# Editing a minibinder against an integron-associated effector binding protein

A tyrosine on one of the target's helices sits where the starting binder's second and third helices meet it. The target is an integron-associated effector binding protein domain-containing protein from Lactobacillales, and the binder is a 93-residue minibinder.

Target sequence: MSFLVKECPKTYVVGFSTLVSIPQDPNDFSEMSAHKLEQLANLRQIKEDLESQAIDRHFYAVNDATASPHYLVGVKSNRVIPDLNTFEFPEGTYAVFSKTVANRTEADTFIASSYSELYQSSELQVSGHYLLEVVDCFILESTDPFSIYIPVTMK

Starting binder: MSLREEFEEMLRRYYELYKNASPEDRERIEDEYERELSELRRKFSDEDSKSIDRFLYVAGLYGGAMFDSLENGDEERAERIKEVLLNYVEKVQ

Computed backbone of the complex, before any changes:
Amino acid sequence: MSFLVKECPKTYVVGFSTLVSIPQDPNDFSEMSAHKLEQLANLRQIKEDLESQAIDRHFYAVNDATASPHYLVGVKSNRVIPDLNTFEFPEGTYAVFSKTVANRTEADTFIASSYSELYQSSELQVSGHYLLEVVDCFILESTDPFSIYIPVTMK
Amino acid sequence: MSLREEFEEMLRRYYELYKNASPEDRERIEDEYERELSELRRKFSDEDSKSIDRFLYVAGLYGGAMFDSLENGDEERAERIKEVLLNYVEKVQ
């Protein structure tokens, strides 16, 4: 098993959300990766403006396909913040994967391989159409690994 | 049957099941869709391909957007997402 199973409380991720195009070719994630990297660069420019709203020192992104696909970048908060986009991160069980990555393309490849591992699991099933990224390695001068939280239930 | 053929049959079937389902059945149909993606990955587990990994990630995540479009009555967008996924699987080995 290349992941940890964690119980997470309900929280909010607040920041800035943009629409994401569905990748058109399984051999080419470059457009999606470039879009995500652009949004992370935008977050980096304004991170001090968001830090007063944050309940921890981490920066996050949400891949949210529970409606039109969105990529939200921001911070965790105890509450909805007026003028910011919000994703309500559900209480529940999550599979947590971590890897040191050199660039956004490696991060997106790692996301795909993490889902593939879960789809092959005899014990866990993916339970939602969203995932959380811990993106400190793209926002800060941090050597922390790239981490993702994927919602799961027991089979 | 190939991965492509199995997924195409599966996607078309789940699209129609969800579109025609009562609200109380929709969550179950989504859960079954995820289970069938899992069965597909296991059935083709000997095909160690980055392309398959990427396909299943996209099919799982954006299948949700297709279902949500149907739930919200946006059939045109749901059809568009379905066609994107069908074209996407054509490019997988």
């Amino acid at each position: 098993m290349s992941f940890l199973v964690k119980e997470c409380p309900k929280t909010y991720v607040v920041g800035f959300s943009t629409l994401v195009s569905i990748p058109q070719d399984p051999n080419d994630f470059s457009e999606m990766s470039a879009h995500k990297l652009e949004q992370l660069a935008n977050l980096r420019q304004i991170k001090e403006d968001l830090e007063s709203q944050a309940i921890d020192r981490h920066f996050y992104a949400v891949n949210d396909a529970t409606a039109s696909p969105h990529y939200l970048v921001g911070v965790k908060s105890n509450r909805v913040i007026p003028d910011l986009n919000t994703f309500e991160f559900p209480e529940g069980t999550y599979a947590v994967f971590s890897k040191t990555v050199a660039n956004r393309t490696e991060a997106d490849t790692f996301i795909a391989s993490s889902y593939s591992e879960l789809y092959q699991s005899s014990e866990l099933q993916v339970s939602g159409h969203y995932l959380l990224e811990v993106v400190d390695c793209f926002i800060l001068e941090s050597t922390d690994p790239f981490s993702i939280y994927i919602p799961v239930t027991m089979k | 049957m190939s991965l492509r053929e199995e997924f195409e049959e599966m996607l078309r079937r789940y699209y129609e099941l969800y579109k025609n389902a009562s609200p109380e059945d929709r969550e179950r149909i989504e859960d079954e869709y995820e289970r069938e993606l899992s069965e597909l990955r296991r059935k083709f587990s000997d095909e160690d391909s980055k392309s398959i990994d990427r396909f299943l990630y996209v099919a799982g995540l954006y299948g949700g957007a297709m279902f949500d479009s149907l739930e919200n009555g946006d059939e045109e967008r749901a059809e568009r997402i379905k066609e994107v996924l069908l074209n996407y699987v054509e490019k997988v080995q």

All structures and binding effects described here come from computation, and none is an experimental observation. Each design is compared with the working design, the best so far, initially the starting binder.

## Asp68→Thr

Q: What does Asp68→Thr do in binder helix 3?

A: It is predicted to be harmless. Aspartate rests against target Thr66. Threonine keeps that contact, hydrogen-bonds to the Thr66 backbone and reaches target Ala67, without evident benefit. The edit is not kept.

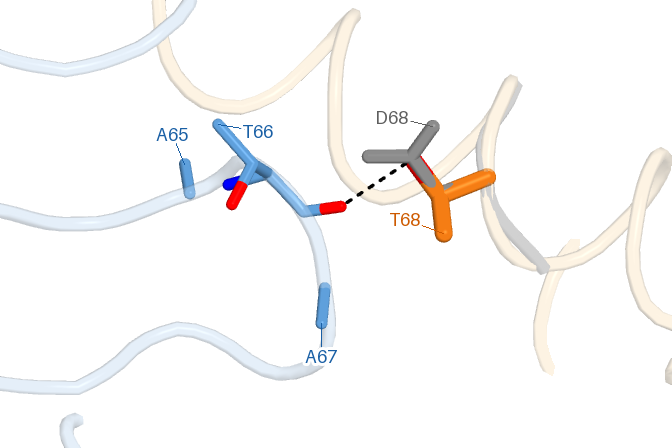
Asp68→Thr, with the old side chain gray, the new one orange, and target Ala65, Thr66 and Ala67 blue. Here and below, any dashes link polar atoms that lie close in one sampled model; only those that persist from model to model count as bonds in the text.

## Tyr62→Met

Q: How does Tyr62→Met fare in helix 3?

A: It ranks lower and is dropped. Methionine retains tyrosine's contacts with target Ile22 and Pro69 but loses target Ala65, while binder Val58 leaves target Pro23. The broad ring probably fills this nonpolar patch better.

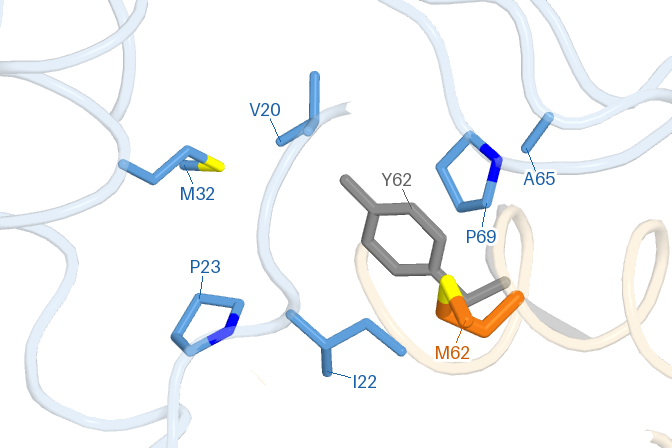
Tyr62→Met beside target Ile22, Pro23, Ala65 and Pro69.

## Glu34→Gly and Leu61→Met

Q: What follows from Glu34→Gly in helix 2 with Leu61→Met in helix 3?

A: The pair is expected to hurt and is discarded. Glycine gives up glutamate's hydrogen bond to target Tyr119 and its contact with Gln125. Methionine keeps target Ala65 and His129 but loses Tyr130 and Leu131. Backbone hydrogen bonds to target Ala65 and His129 also disappear. Either edit could be responsible.

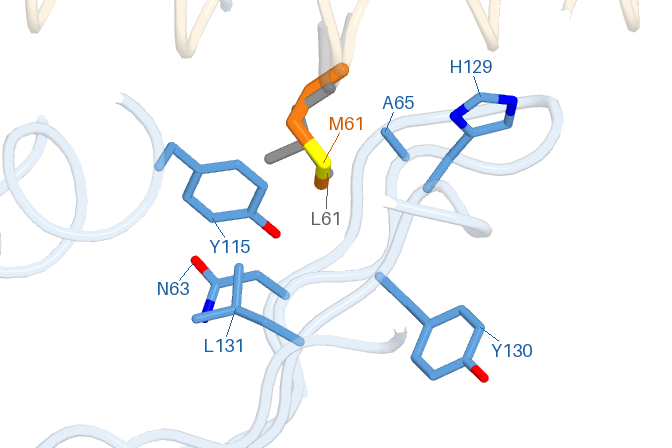
Leu61→Met among target Ala65, His129, Tyr130 and Leu131.

## Arg54→Asn

Q: What is the effect of Arg54→Asn in helix 3?

A: The design ranks about level, and arginine stays. Both side chains touch target Pro26 and Phe29. Asparagine trades a hydrogen bond to target Thr109 for one to the Pro26 backbone, apparently an even exchange.

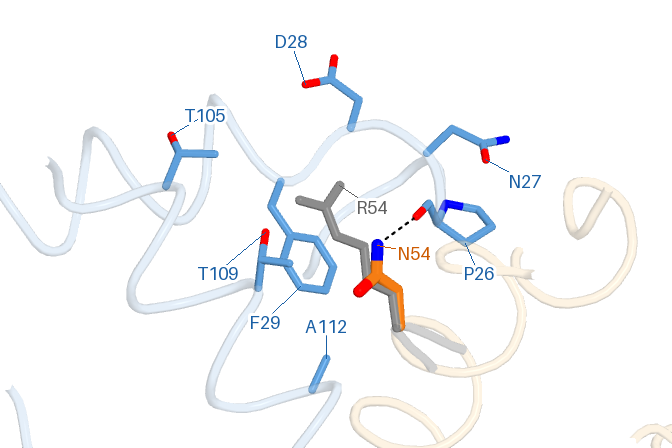
Arg54→Asn near target Pro26, Phe29 and Thr109.

## Asp53→Ala

Q: Does Asp53→Ala in helix 3 change the ranking?

A: It is predicted to be harmless but is not adopted. Aspartate lies against target Ala112, Ser113 and Ser116, hydrogen-bonding to the last, whereas alanine touches only Ala112. That bond may barely repay the cost of drawing a carboxylate out of water.

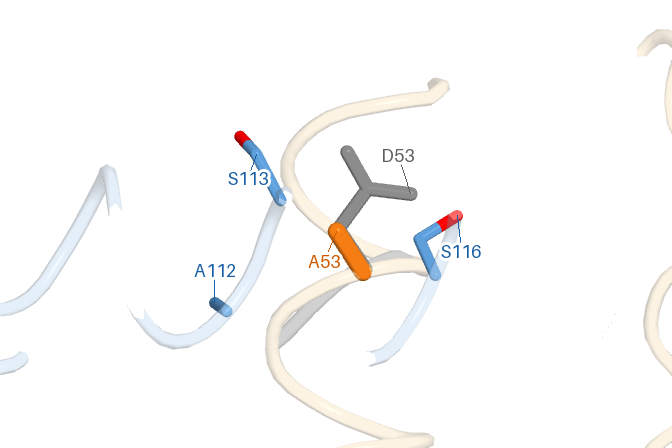
Asp53→Ala facing target Ala112, Ser113 and Ser116.

## Ser38→Met and Arg54→Met

Q: How do Ser38→Met in helix 2 and Arg54→Met in helix 3 fare together?

A: They rank far lower and are dropped. Met38 loses serine's hydrogen bond to the target Tyr119 backbone and extends to Gln125 and Lys155. Met54 keeps target Phe29 but exchanges Pro26 and the Thr109 bond for Met32 and Ala112. Added nonpolar contact seems a poor substitute here, though neither edit is isolated.

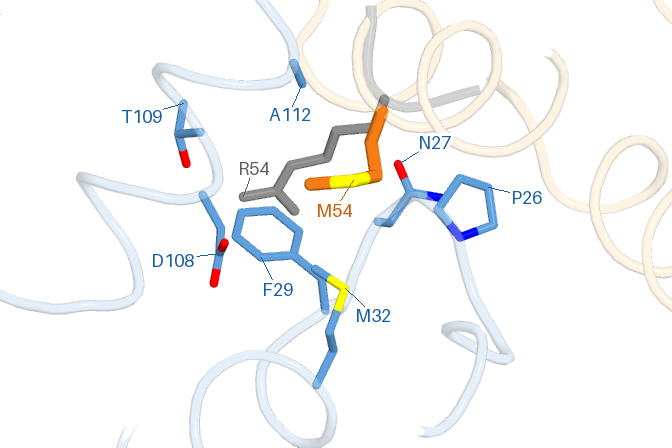
Arg54→Met near target Phe29, Met32, Thr109 and Ala112.

## Leu56→Lys

Q: What happens with Leu56→Lys in helix 3?

A: It is predicted to be very harmful, so leucine stays. Leucine sits against target Tyr119, while the lysine design yields no reliable model of the complex. Burying a charge is a plausible cost, but there are no new contacts to inspect.

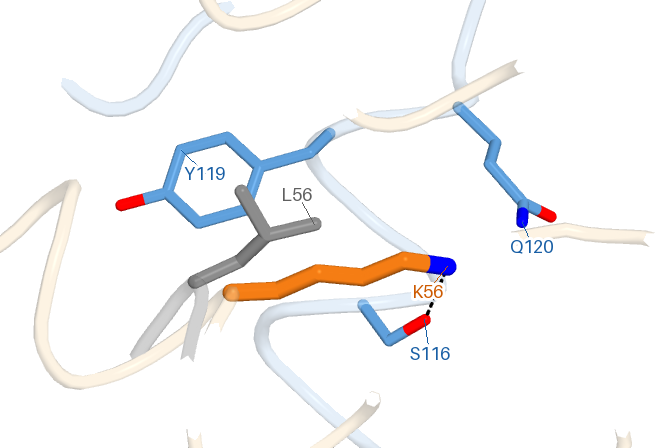
Leu56→Lys with target Ser116, Tyr119 and Gln120.

## Leu37→Phe and Ser51→Gly

Q: What comes of Leu37→Phe in helix 2 with Ser51→Gly in helix 3?

A: The pair is expected to hurt badly and is rejected. Phenylalanine loses leucine's contact with target Tyr119, and helix 2 loses hydrogen bonds to target Tyr119, Gln125 and His129. Position 51 only grazes target Pro26 and Asn27 either way. The ring may displace helix 2, or glycine may loosen helix 3.

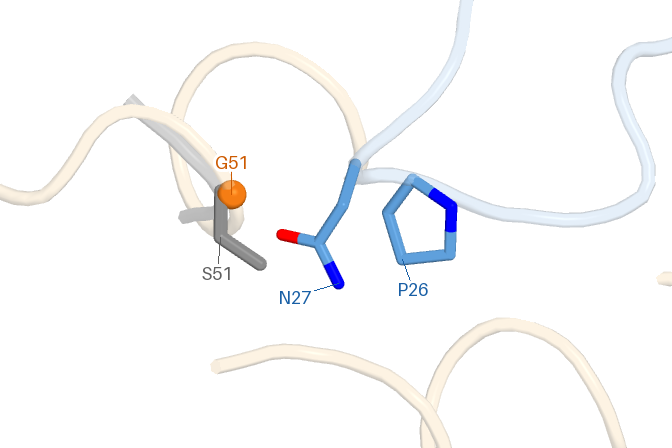
Ser51→Gly beside target Pro26 and Asn27.

## Tyr57→Ile and Val92→Ile

Q: Where does Tyr57→Ile in helix 3 rank when combined with Val92→Ile in the terminal loop?

A: The design ranks far lower and is set aside. Tyr57 nestles among target Phe29, Ile111, Ala112 and Tyr115, and Val92 meets target Pro26. The edited binder cannot be placed with confidence. Losing the large ring may leave a cavity, but this design cannot separate the edits.

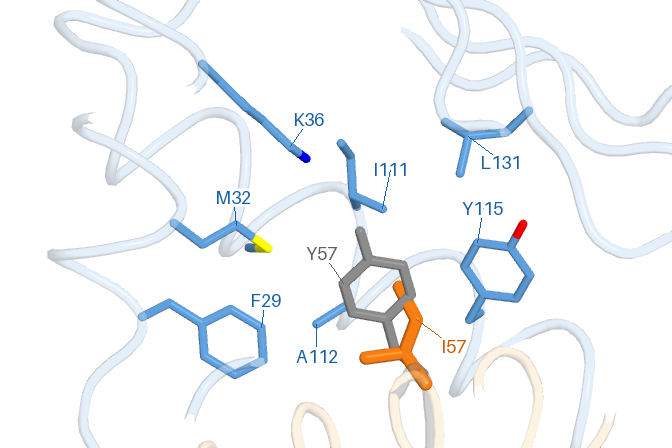
Tyr57→Ile among target Phe29, Ile111, Ala112 and Tyr115.

## Gly60→Asn

Q: What does Gly60→Asn do in helix 3?

A: It is expected to help, and this becomes the working design. Glycine offers only a backbone hydrogen bond to target His129. Asparagine keeps it, lies against target Tyr115, and hydrogen-bonds to Tyr119 and the Gly128 backbone. Its amide, both donor and acceptor, seems well matched to these polar groups. Binder Tyr57 also gains a bond to target Asn63.

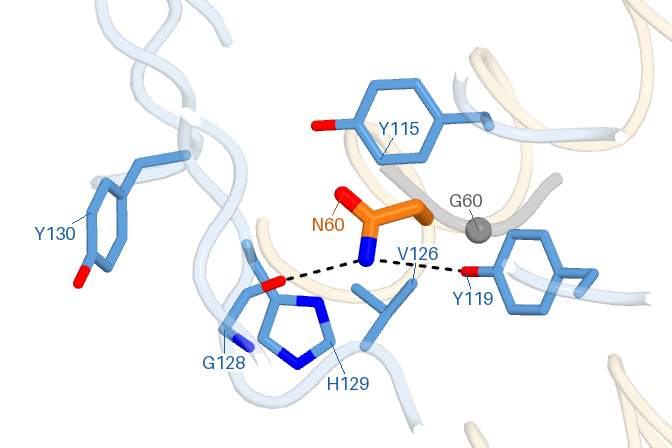
Gly60→Asn among target Tyr115, Tyr119, Gly128 and His129.

## Glu30→His

Q: How does Glu30→His fare in helix 2?

A: It is predicted to be strongly harmful, so glutamate stays. Histidine keeps the hydrogen bond to target His129 and adds packing there, but binder Asn60 loses its bonds to target Gly128 and His129. The new ring may disturb that neighbouring network.

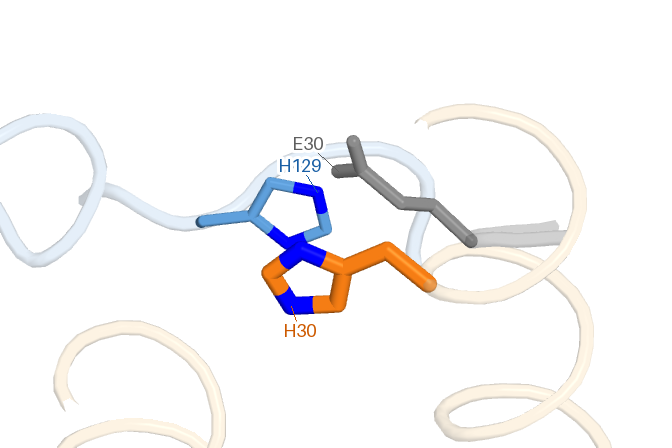
Glu30→His beside target His129.

## Glu34→Arg and Leu37→Phe

Q: What results from Glu34→Arg and Leu37→Phe, both in helix 2?

A: The design ranks much lower and is discarded. Glu34 now hydrogen-bonds to target Tyr119 and His129, whereas arginine bonds only to His129 and shifts its packing toward Ser127. Phe37 touches target Tyr119 as leucine does, but binder Ser38 loses that contact. A poorer fit around Tyr119 is the likely cost, from either edit or both.

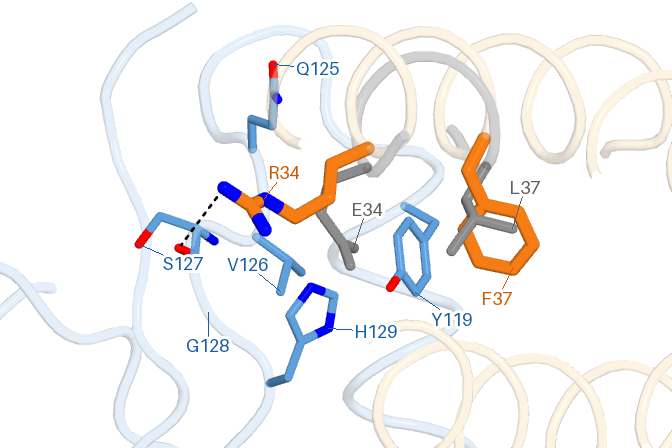
Glu34→Arg and Leu37→Phe near target Tyr119, Ser127 and His129.

## Val84→Tyr and Tyr88→Phe

Q: What results from Val84→Tyr and Tyr88→Phe, both in helix 4?

A: The pair ranks higher and joins Asn60 in the working design. Tyr84 keeps valine's contact with target Ile22, adds Gln24 and hydrogen-bonds to the Pro23 backbone. Where Tyr88 touches target Pro23 and Pro26, Phe88 also reaches Gln24, Asp25 and Phe29. Fuller aromatic coverage of this proline-rich loop may explain the gain, which cannot be assigned to one edit.

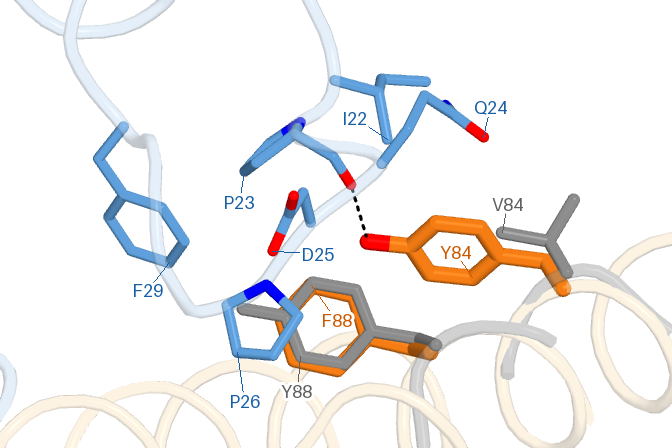
Val84→Tyr and Tyr88→Phe along target Ile22 to Pro26 and Phe29.

## Glu34→Asp

Q: Does Glu34→Asp in helix 2 change the ranking?

A: It is predicted to be harmless, and glutamate stays. The shorter acid loses packing against target Tyr119, Val126 and His129 but still hydrogen-bonds to Tyr119 and His129, and its backbone bonds to target Gln125. Preserving the polar links seems to matter more than length.

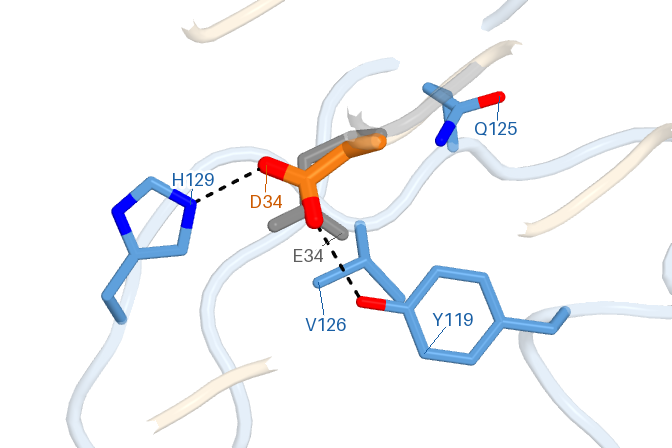
Glu34→Asp near target Tyr119, Gln125 and His129.

## Glu8→Lys and Leu61→Met

Q: How do Glu8→Lys in helix 1 and Leu61→Met in helix 3 fare?

A: The ranking is essentially unchanged, and neither is kept. Position 8 has no lasting target contact in either form. Methionine retains leucine's contacts with target Tyr130 and Leu131, adding Asn63 and His129. This tolerance points to Glu34→Gly as the earlier liability, although the working design has since changed.

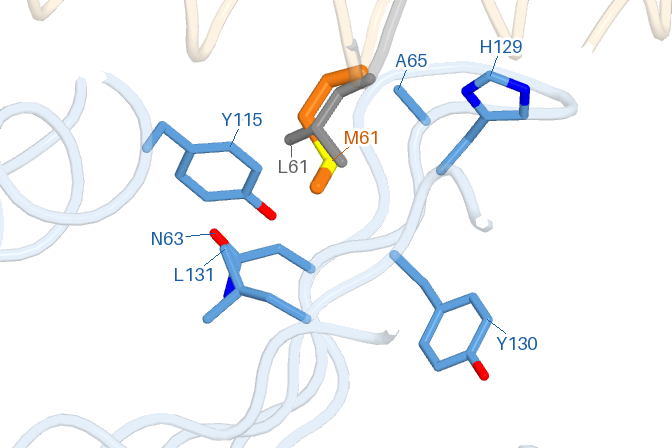
Leu61→Met among target Asn63, His129, Tyr130 and Leu131.

## Arg54→Asn in the current working design

Q: What does Arg54→Asn in helix 3 do now?

A: It again ranks about level and is not adopted. Both residues hydrogen-bond to the target Pro26 backbone and touch Pro26 and Phe29. Arginine's charge and its extra reach to target Ala112 appear dispensable.

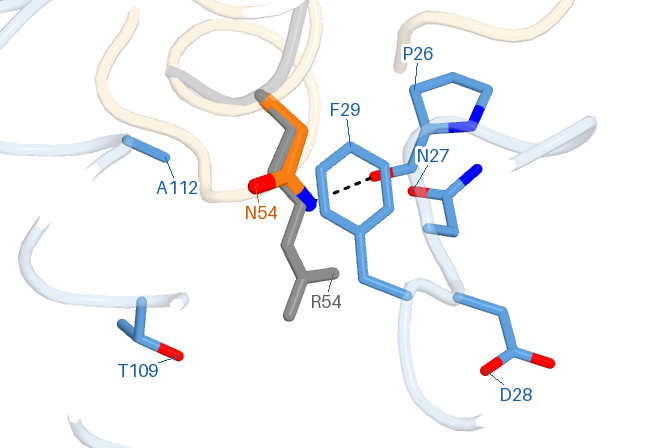
Arg54→Asn beside target Pro26, Phe29 and Ala112.

## Val92→Ile

Q: What is the effect of Val92→Ile alone in the terminal loop?

A: It is predicted to be harmless, and valine stays. Either side chain rests on target Pro26. Allowing for the changed working design, this suggests that Tyr57→Ile causes the large drop when the two are paired.

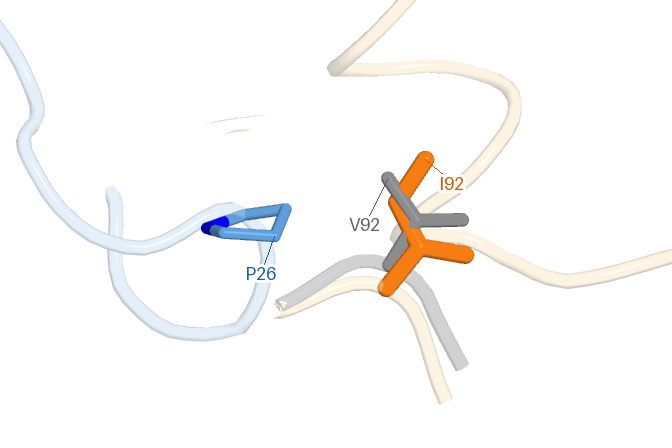
Val92→Ile beside target Pro26.

## Glu34→Asp and Leu61→Met

Q: What happens when Glu34→Asp in helix 2 accompanies Leu61→Met in helix 3?

A: The pair is expected neither to help nor to hurt, and is not kept. Aspartate preserves the bonds to target Tyr119 and His129. Methionine holds target Tyr130 and trades Leu131 for Asn63 and His129. Both seem to conserve the chemistry their positions need.

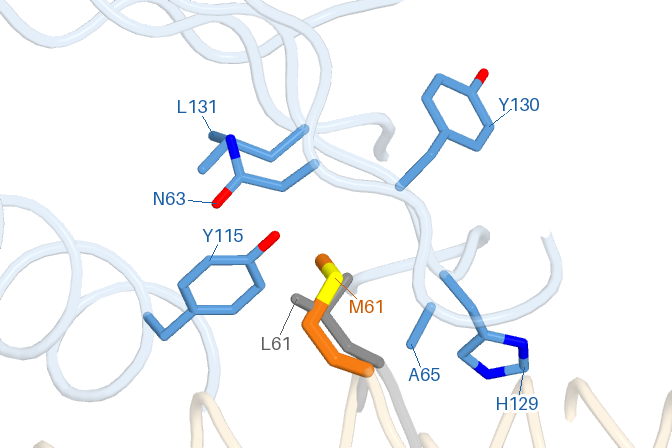
Leu61→Met near target Asn63, His129, Tyr130 and Leu131.

## What this target wants from a binder

The best design carries Gly60→Asn, Val84→Tyr and Tyr88→Phe. It ranks far higher than the start, and its interface is predicted with confidence.

Final binder: MSLREEFEEMLRRYYELYKNASPEDRERIEDEYERELSELRRKFSDEDSKSIDRFLYVANLYGGAMFDSLENGDEERAERIKEYLLNFVEKVQ

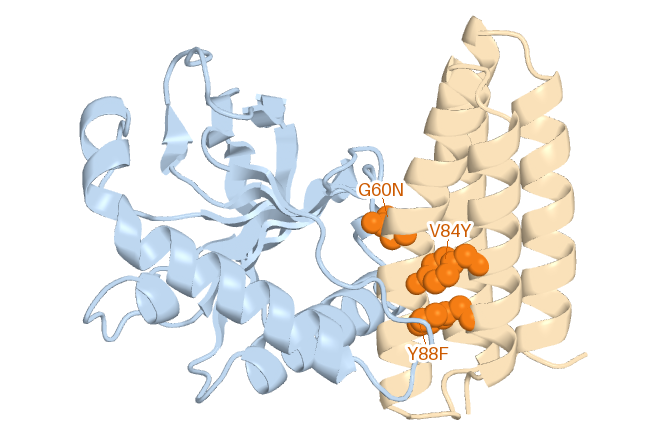
The final complex, with the target pale blue, the binder pale orange and the side chains that differ from the start as orange spheres.

Around target Tyr119 and His129, the predictions favor a hydrogen-bond network built from binder Asn60, Glu30 and either acid at 34, with leucines at 37 and 56 against the tyrosine. They also favor aromatic binder residues: Tyr57 between target Phe29 and Tyr115, Tyr62 beside target Ile22, and Tyr84 together with Phe88 along the target's proline-rich loop.

Other binder positions allow some choice: aspartate or alanine at 53, arginine or asparagine at 54, leucine or methionine at 61, aspartate or threonine at 68, and valine or isoleucine at 92.

The predictions disfavor lysine at 56, histidine at 30 and methionine at 62. Paired edits argue, less certainly, against glycine or arginine at 34, phenylalanine at 37, isoleucine at 57, and methionines at both 38 and 54. Extra contact alone is not expected to improve binding, especially when it costs hydrogen bonds around target Tyr119 and His129.